Biochemist: A lone phenylalanine sits amid the small and aliphatic side chains of this mostly helical site. What are the proteins?

Structural biologist: The target is an ARM repeat superfamily protein from Mesangiospermae, possibly a single domain, and the binder is a 67-residue helical minibinder. None of these binders has been made or assayed, so structures and outcomes alike are computed.

Biochemist: Then the target sequence is: MTIQNLFASALAHPTSPDVRIAALGAAVNLVQCLSINSDQDKMQDLLPAMMRALTDCLNSGQEASAQEALELLVELAGSESRFLRRQIADVEGAMLQVAEAAQLEDGTRHLAVEFVITLAEARERAPGLMRRLLEI

The starting binder, our first incumbent, is: SESEAEELREEFKEALDGLKEFVEGNEDKLSESLEELFKELYEIFEKNGTEKAPKLVNDIAIILKNL

The two are predicted to dock like this:
Amino acid sequence: MTIQNLFASALAHPTSPDVRIAALGAAVNLVQCLSINSDQDKMQDLLPAMMRALTDCLNSGQEASAQEALELLVELAGSESRFLRRQIADVEGAMLQVAEAAQLEDGTRHLAVEFVITLAEARERAPGLMRRLLEI
Amino acid sequence: SESEAEELREEFKEALDGLKEFVEGNEDKLSESLEELFKELYEIFEKNGTEKAPKLVNDIAIILKNL
């Protein structure tokens, strides 16, 4: 049993949103633990499963669980934007669909907007850091 | 600081020992499959640092209890 297989199974838990959300929180924490880029890159295949955990909650009408998932994904976007880089169009597109879904609660839609803004700001921080390094 | 790093390393060891005892006490038939999981966890934190390791180990224990 590998960590990736354990998390992928829990993220796809067939009957429990609580298990899926706990697994999502654990997956975010795992990515945050991986300071070595090559190790973090090995976990890239979890991202589709993490997004499916969110959409499963939304599709089953479990908006409280969906908001917990969105809060975790906002944290990931702010702290580990590099992890999202290879799938950024898919992830942003999915969040914009959530933000535009008029049937969802305002809190849910606002969190999806927060994700997109947080990710954009995190990506811009790298250019600011580069300018500081060049001034030395 | 070195003392803060040592405290985190001790907290990590205690969390892993607790997870190992929970698994061994409750699921003997799965203990061999979980040894690979524990080896992977040790390798990850040895390479990447242990600051968030206790929280992650606790999260994994919650997942295992509910699968």

Binder L41, in helix 2, rests against target I3. Any predicted binding penalty from L41→G?

Structural biologist: Yes, a penalty, and no reliable binding mode emerges. Glycine probably leaves I3 uncovered and loosens the helix.

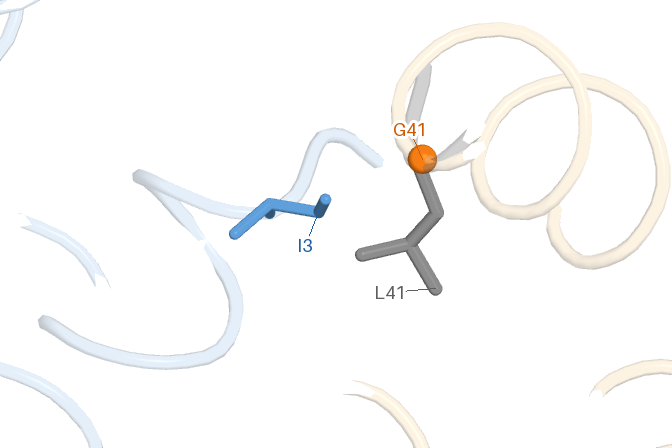
L41→G beside target I3, with the old side chain gray, the new one orange and target residues blue. Only one of the repeated predictions is pictured each time, with dashes for its possible hydrogen bonds; some don't hold up in repeat predictions, and the text doesn't count them.

Biochemist: Binder loop residue E27 has no lasting target contact, while D59 in helix 3 meets target A26. True or false: E27→P with D59→N weakens predicted binding.

Structural biologist: False, it strengthens, and this candidate becomes the incumbent. P27 stays off the target; N59 lies against target A22, G25 and A26 and hydrogen-bonds to target N29. A neutral amide may suit that largely nonpolar patch better than a charge, though neither edit is isolated.

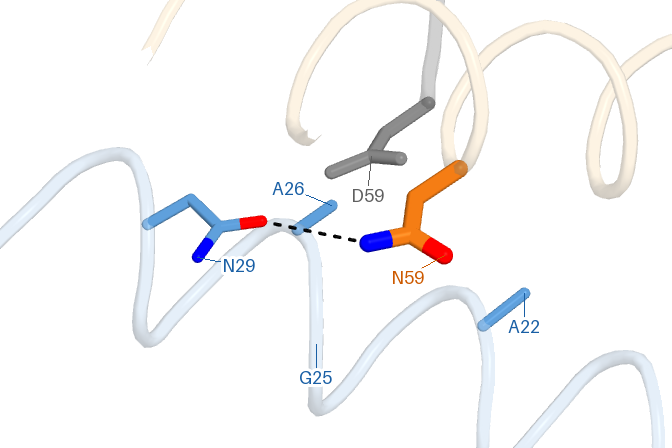
D59→N with target A22, G25, A26 and N29.

Biochemist: In helix 2, L37 covers target I3 and L6, and F45 grazes target C33. Should I expect L37→D with F45→L to leave binding intact, or change it?

Structural biologist: Expect a change, much for the worse, with no dependable placement. A carboxylate against nonpolar residues is a plausible cause, but F45→L may contribute.

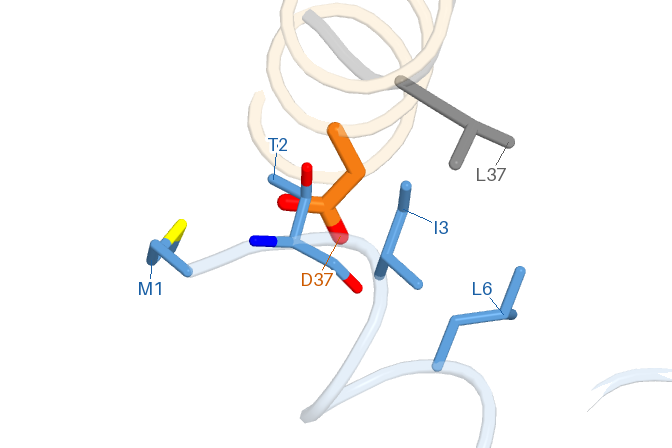
L37→D, overlaid on the earlier pose, with target M1, T2, I3 and L6.

Biochemist: E40, in helix 2, lies against target T2 and I3, hydrogen-bonding to both backbones and the T2 side chain. Characterise the predicted effect of E40→F.

Structural biologist: Very unfavourable, and the model cannot settle on a complex. A phenyl ring cannot replace those hydrogen bonds, which probably anchor the target's N-terminal end.

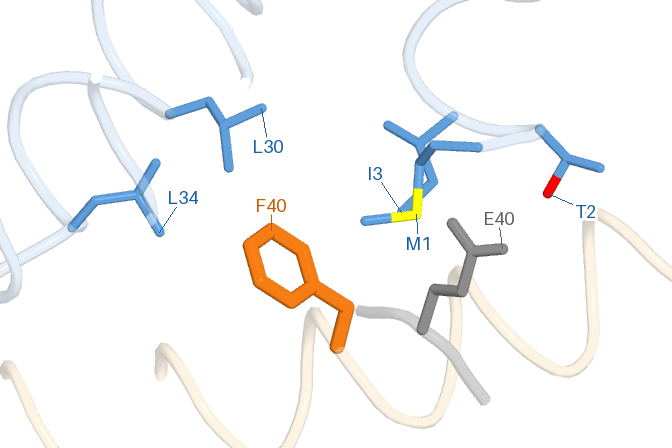
E40→F with target M1, T2, I3, L30 and L34.

Biochemist: L56, in helix 3, nestles against target F7, A26 and N29. Any predicted penalty from L56→H?

Structural biologist: Yes, a large one, with no convincing pose. A flat, polar ring seems a poor substitute for leucine beside F7.

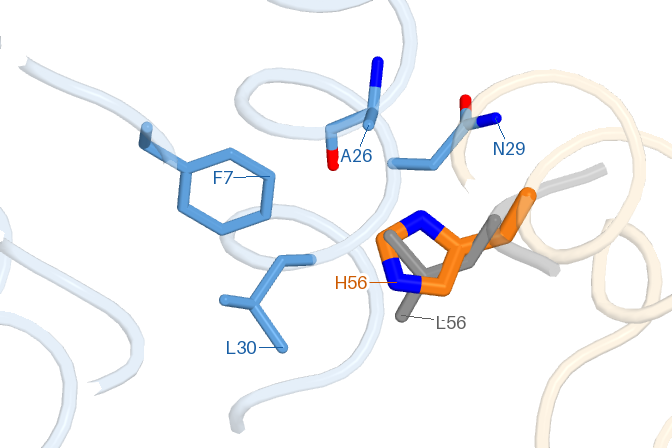
L56→H with target F7, A26, N29 and L30.

Biochemist: Back to L41, against target I3. True or false: L41→E makes a weaker binder in the model.

Structural biologist: True, far weaker, and its placement is uncertain. Like glycine, glutamate presumably denies I3 a nonpolar partner, and it also brings a charge.

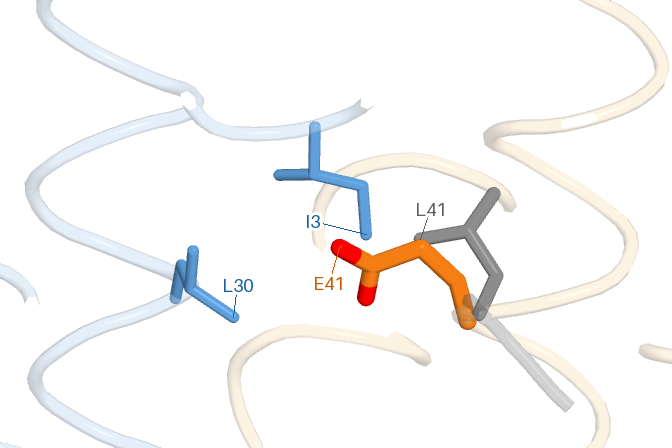
L41→E, overlaid on the earlier pose, with target I3 and L30.

Biochemist: L56 and its helix 3 neighbour I60 both touch target F7. Should I expect L56→F with I60→V to preserve binding or change it?

Structural biologist: Expect a steep decline, with no trustworthy complex. Both replacements are hydrophobic, so shape around F7 may matter too, though I cannot apportion the loss.

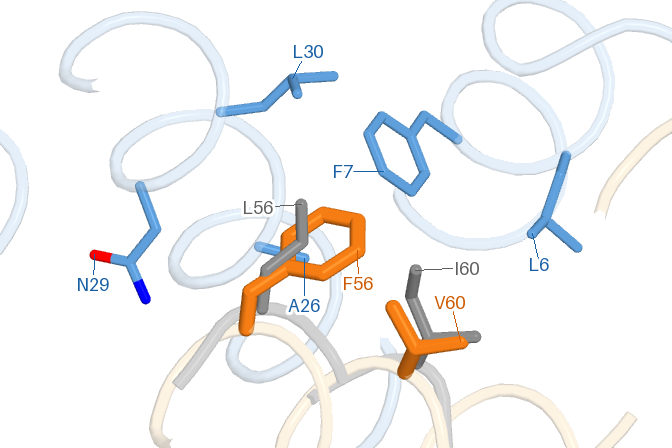
L56→F and I60→V with target L6, F7, A26, N29 and L30.

Biochemist: In helix 3, K52 leans on target Q32 and C33, and N66 on target V19. Characterise the predicted effect of K52→Q with N66→Q.

Structural biologist: Neutral: binding is about the same, and the incumbent stays. The glutamines keep those contacts, suggesting the charge at 52 is dispensable.

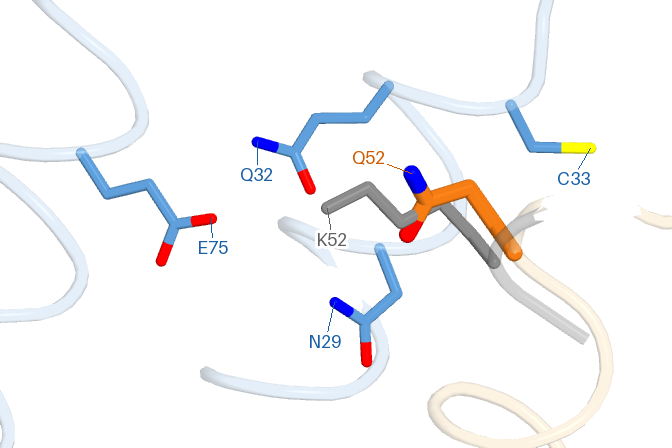
K52→Q with target N29, Q32, C33 and E75.

Biochemist: N59 hydrogen-bonds to target N29 and lies along A22, G25 and A26 of the same helix; I60 meets target F7. Any predicted penalty from N59→H with I60→W?

Structural biologist: Yes, a heavy one, and no clear binding mode survives. Either ring could crowd the closely fitting helices.

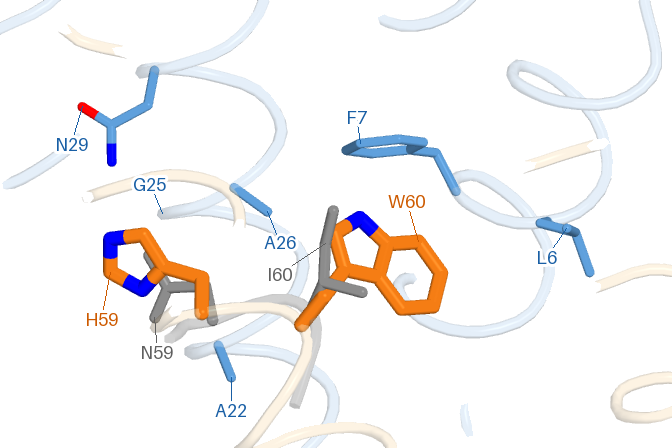
N59→H and I60→W with target L6, F7, A22, G25, A26 and N29.

Biochemist: L37 again, over target I3 and L6. True or false: L37→Q weakens predicted binding.

Structural biologist: True, greatly, leaving no reliable pose. This edit stands alone and adds no charge, so losing leucine's nonpolar fit appears to be enough.

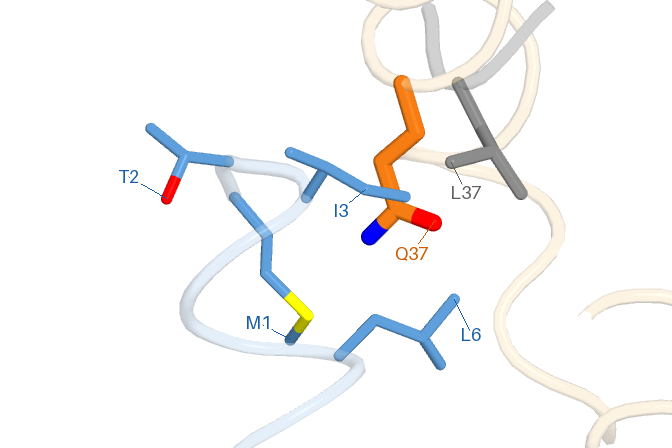
L37→Q with target M1, T2, I3 and L6.

Biochemist: P54, in helix 3, makes no consistent target contact. Should I expect P54→L to leave binding intact, or change it?

Structural biologist: Expect a change for the better; this is the new incumbent. L54 also stays off the target, but binder K55 now reaches target N29 and binder I60 reaches target L6, while some other contacts lapse. The contacts don't readily explain the gain; removing proline may let the helix settle differently.

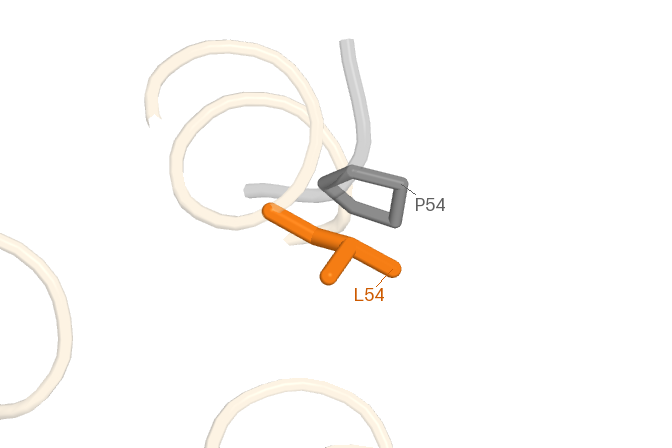
P54→L, with the old binder overlaid on the new pose and no target residue near enough to draw.

Biochemist: K52 now touches target C33, while N59 meets target A26 and hydrogen-bonds to target N29. Characterise the predicted effect of K52→R with N59→V.

Structural biologist: Strongly unfavourable. R52 keeps C33 and adds a hydrogen bond to the target Q32 backbone. V59 keeps A26 but cannot hydrogen-bond to N29, which binder K55 also leaves. I suspect that loss, though the edits are not separated.

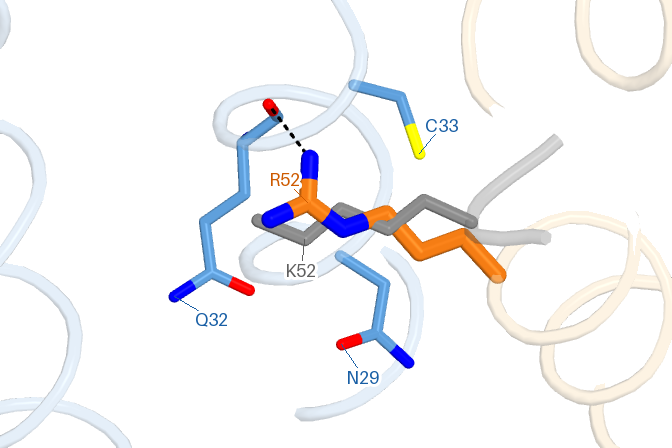
K52→R with target N29, Q32 and C33.

Biochemist: Binder loop residue S33 has no regular partner. N48, in helix 2, touches target C33 and hydrogen-bonds to the backbone and side chain of target S35. Any predicted penalty from S33→A with N48→D?

Structural biologist: Yes, a large one, and the pose shifts. A33 gains a backbone hydrogen bond to target M1 and touches target T2 and I3, but D48 disengages and binder L41 loses I3. Aspartate lacks asparagine's hydrogen-bond donor, which may matter at S35, although either edit could drive the shift.

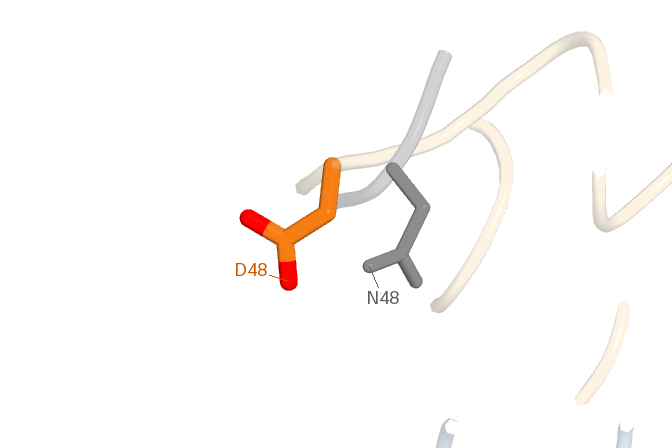
N48→D, with the old binder overlaid on the new pose and no target residue near enough to draw.

Biochemist: L41 sits on target I3, and the binder's terminal L67 brushes target H13. True or false: L41→Y with L67→A weakens predicted binding.

Structural biologist: True, severely, with no credible docking. Tyrosine may be too bulky at 41, consistent with a leucine-sized space, but trimming L67 could also cost something.

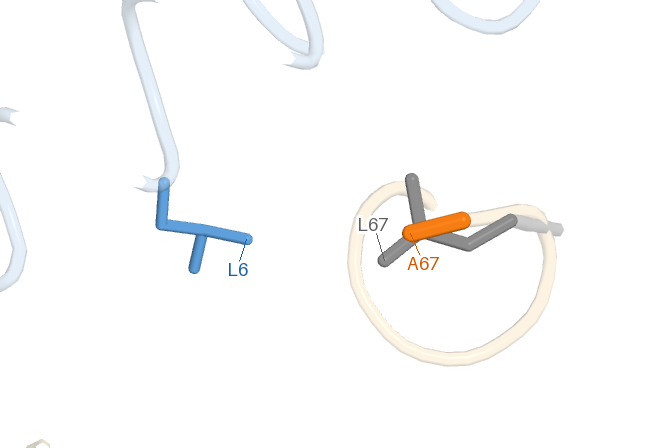
L67→A with target L6.

Biochemist: S33 is off the target, while K47 in helix 2 lies against target I36 and forms a salt bridge with target D39. Should I expect S33→L with K47→W to preserve binding or change it?

Structural biologist: Expect it to become much worse. L33 reaches target M1, but W47 finds no stable partner, and binder E40 and L41 lose contacts around target I3. The missing salt bridge is one suspect; position 33 is another, since both candidates altering it lose those contacts.

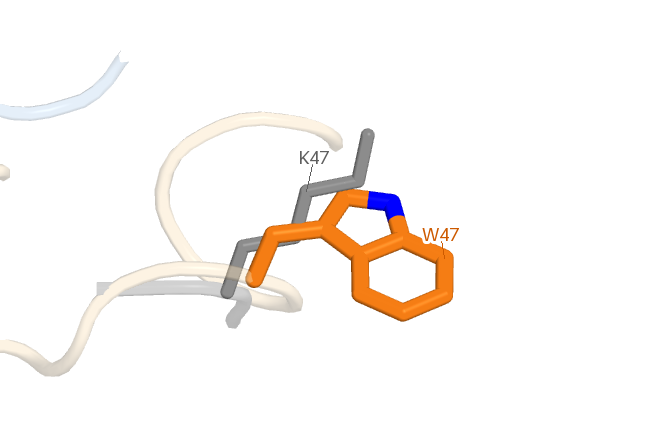
K47→W, with the old binder overlaid on the new pose and no target residue near enough to draw.

Biochemist: In helix 2, E36 skims target T2, and L37 contacts target T2 and I3. Characterise the predicted effect of E36→H with L37→Y.

Structural biologist: Very unfavourable. H36 loses touch and Y37 retains only I3. Further along, binder K47 and N48 lose their bonds to target D39 and S35. The larger ring may displace helix 2, though H36 could share the blame.

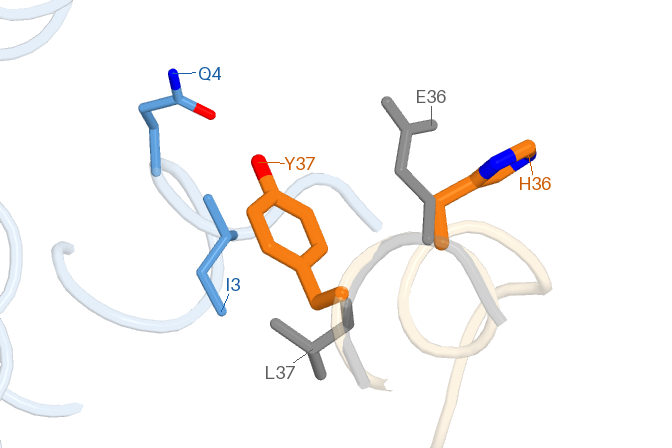
L37→Y and E36→H, with the old binder overlaid on the new pose, beside target I3 and Q4.

Biochemist: E36 only skims target T2, as L64 in helix 3 does target L6. Any predicted penalty from E36→K with L64→I?

Structural biologist: Yes, a large one, with no well-defined complex. Such light contacts don't explain it; charge reversal or altered packing within the binder might.

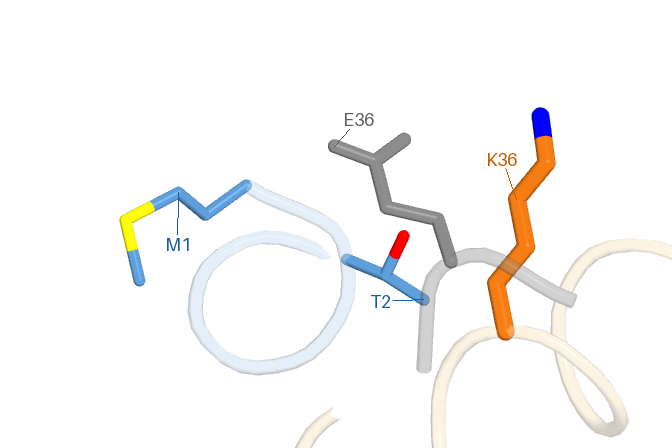
E36→K with target M1 and T2.

Biochemist: E24, in helix 1, has no persistent target contact, and N66 now just brushes target V19. True or false: E24→D with N66→M weakens predicted binding.

Structural biologist: False, it becomes far stronger, and this candidate takes over. D24 remains off the target, while M66 spreads across target D18, V19 and A22. Methionine's flexible, nonpolar chain probably covers that patch better than an amide, although E24→D comes with it.

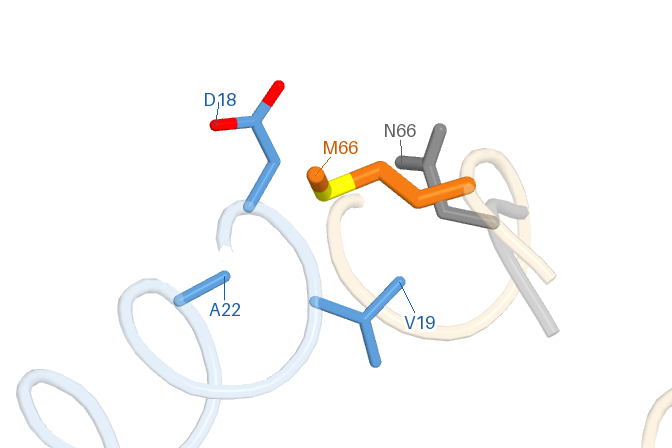
N66→M with target D18, V19 and A22.

Biochemist: Which design is best overall?

Structural biologist: That one, carrying E24→D, E27→P, P54→L, D59→N and N66→M. It is predicted to bind far better than the start, with a confidently modelled interface.

Its sequence is: SESEAEELREEFKEALDGLKEFVDGNPDKLSESLEELFKELYEIFEKNGTEKALKLVNNIAIILKML

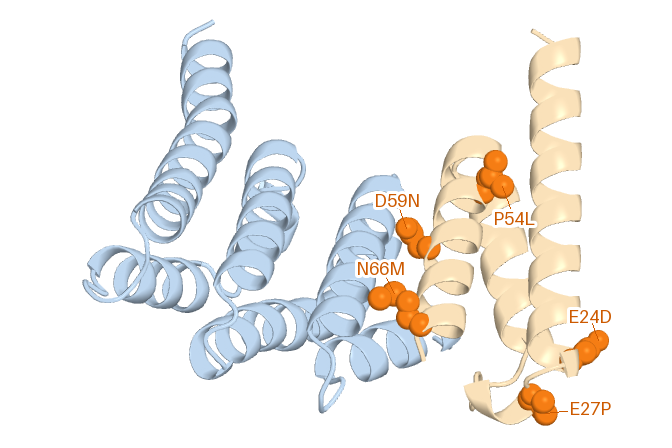
The whole final complex, with the target pale blue, the binder pale orange and side chains differing from the start as orange spheres.

Biochemist: So what does this target want from a binder?

Structural biologist: The predictions favour well-fitted aliphatic side chains: binder L37 and L41 over target I3, and binder L56, I60 and I63 around target F7, though I63 is never varied. Around that core they favour polar partners: binder E40 for target T2 and the I3 backbone, N48 for target S35, K47 for target D39 and N59 for target N29. They also favour methionine at binder 66, over target V19, and leucine over proline at binder 54.

They disfavour polar or charged replacements for the core leucines, glycine at 41 and rings at 40 or 56. Rings at 37, 41, 47, 59 and 60 also look risky. Those warnings, like the support for N48, K47, N59 and M66, rest on paired edits and are less certain.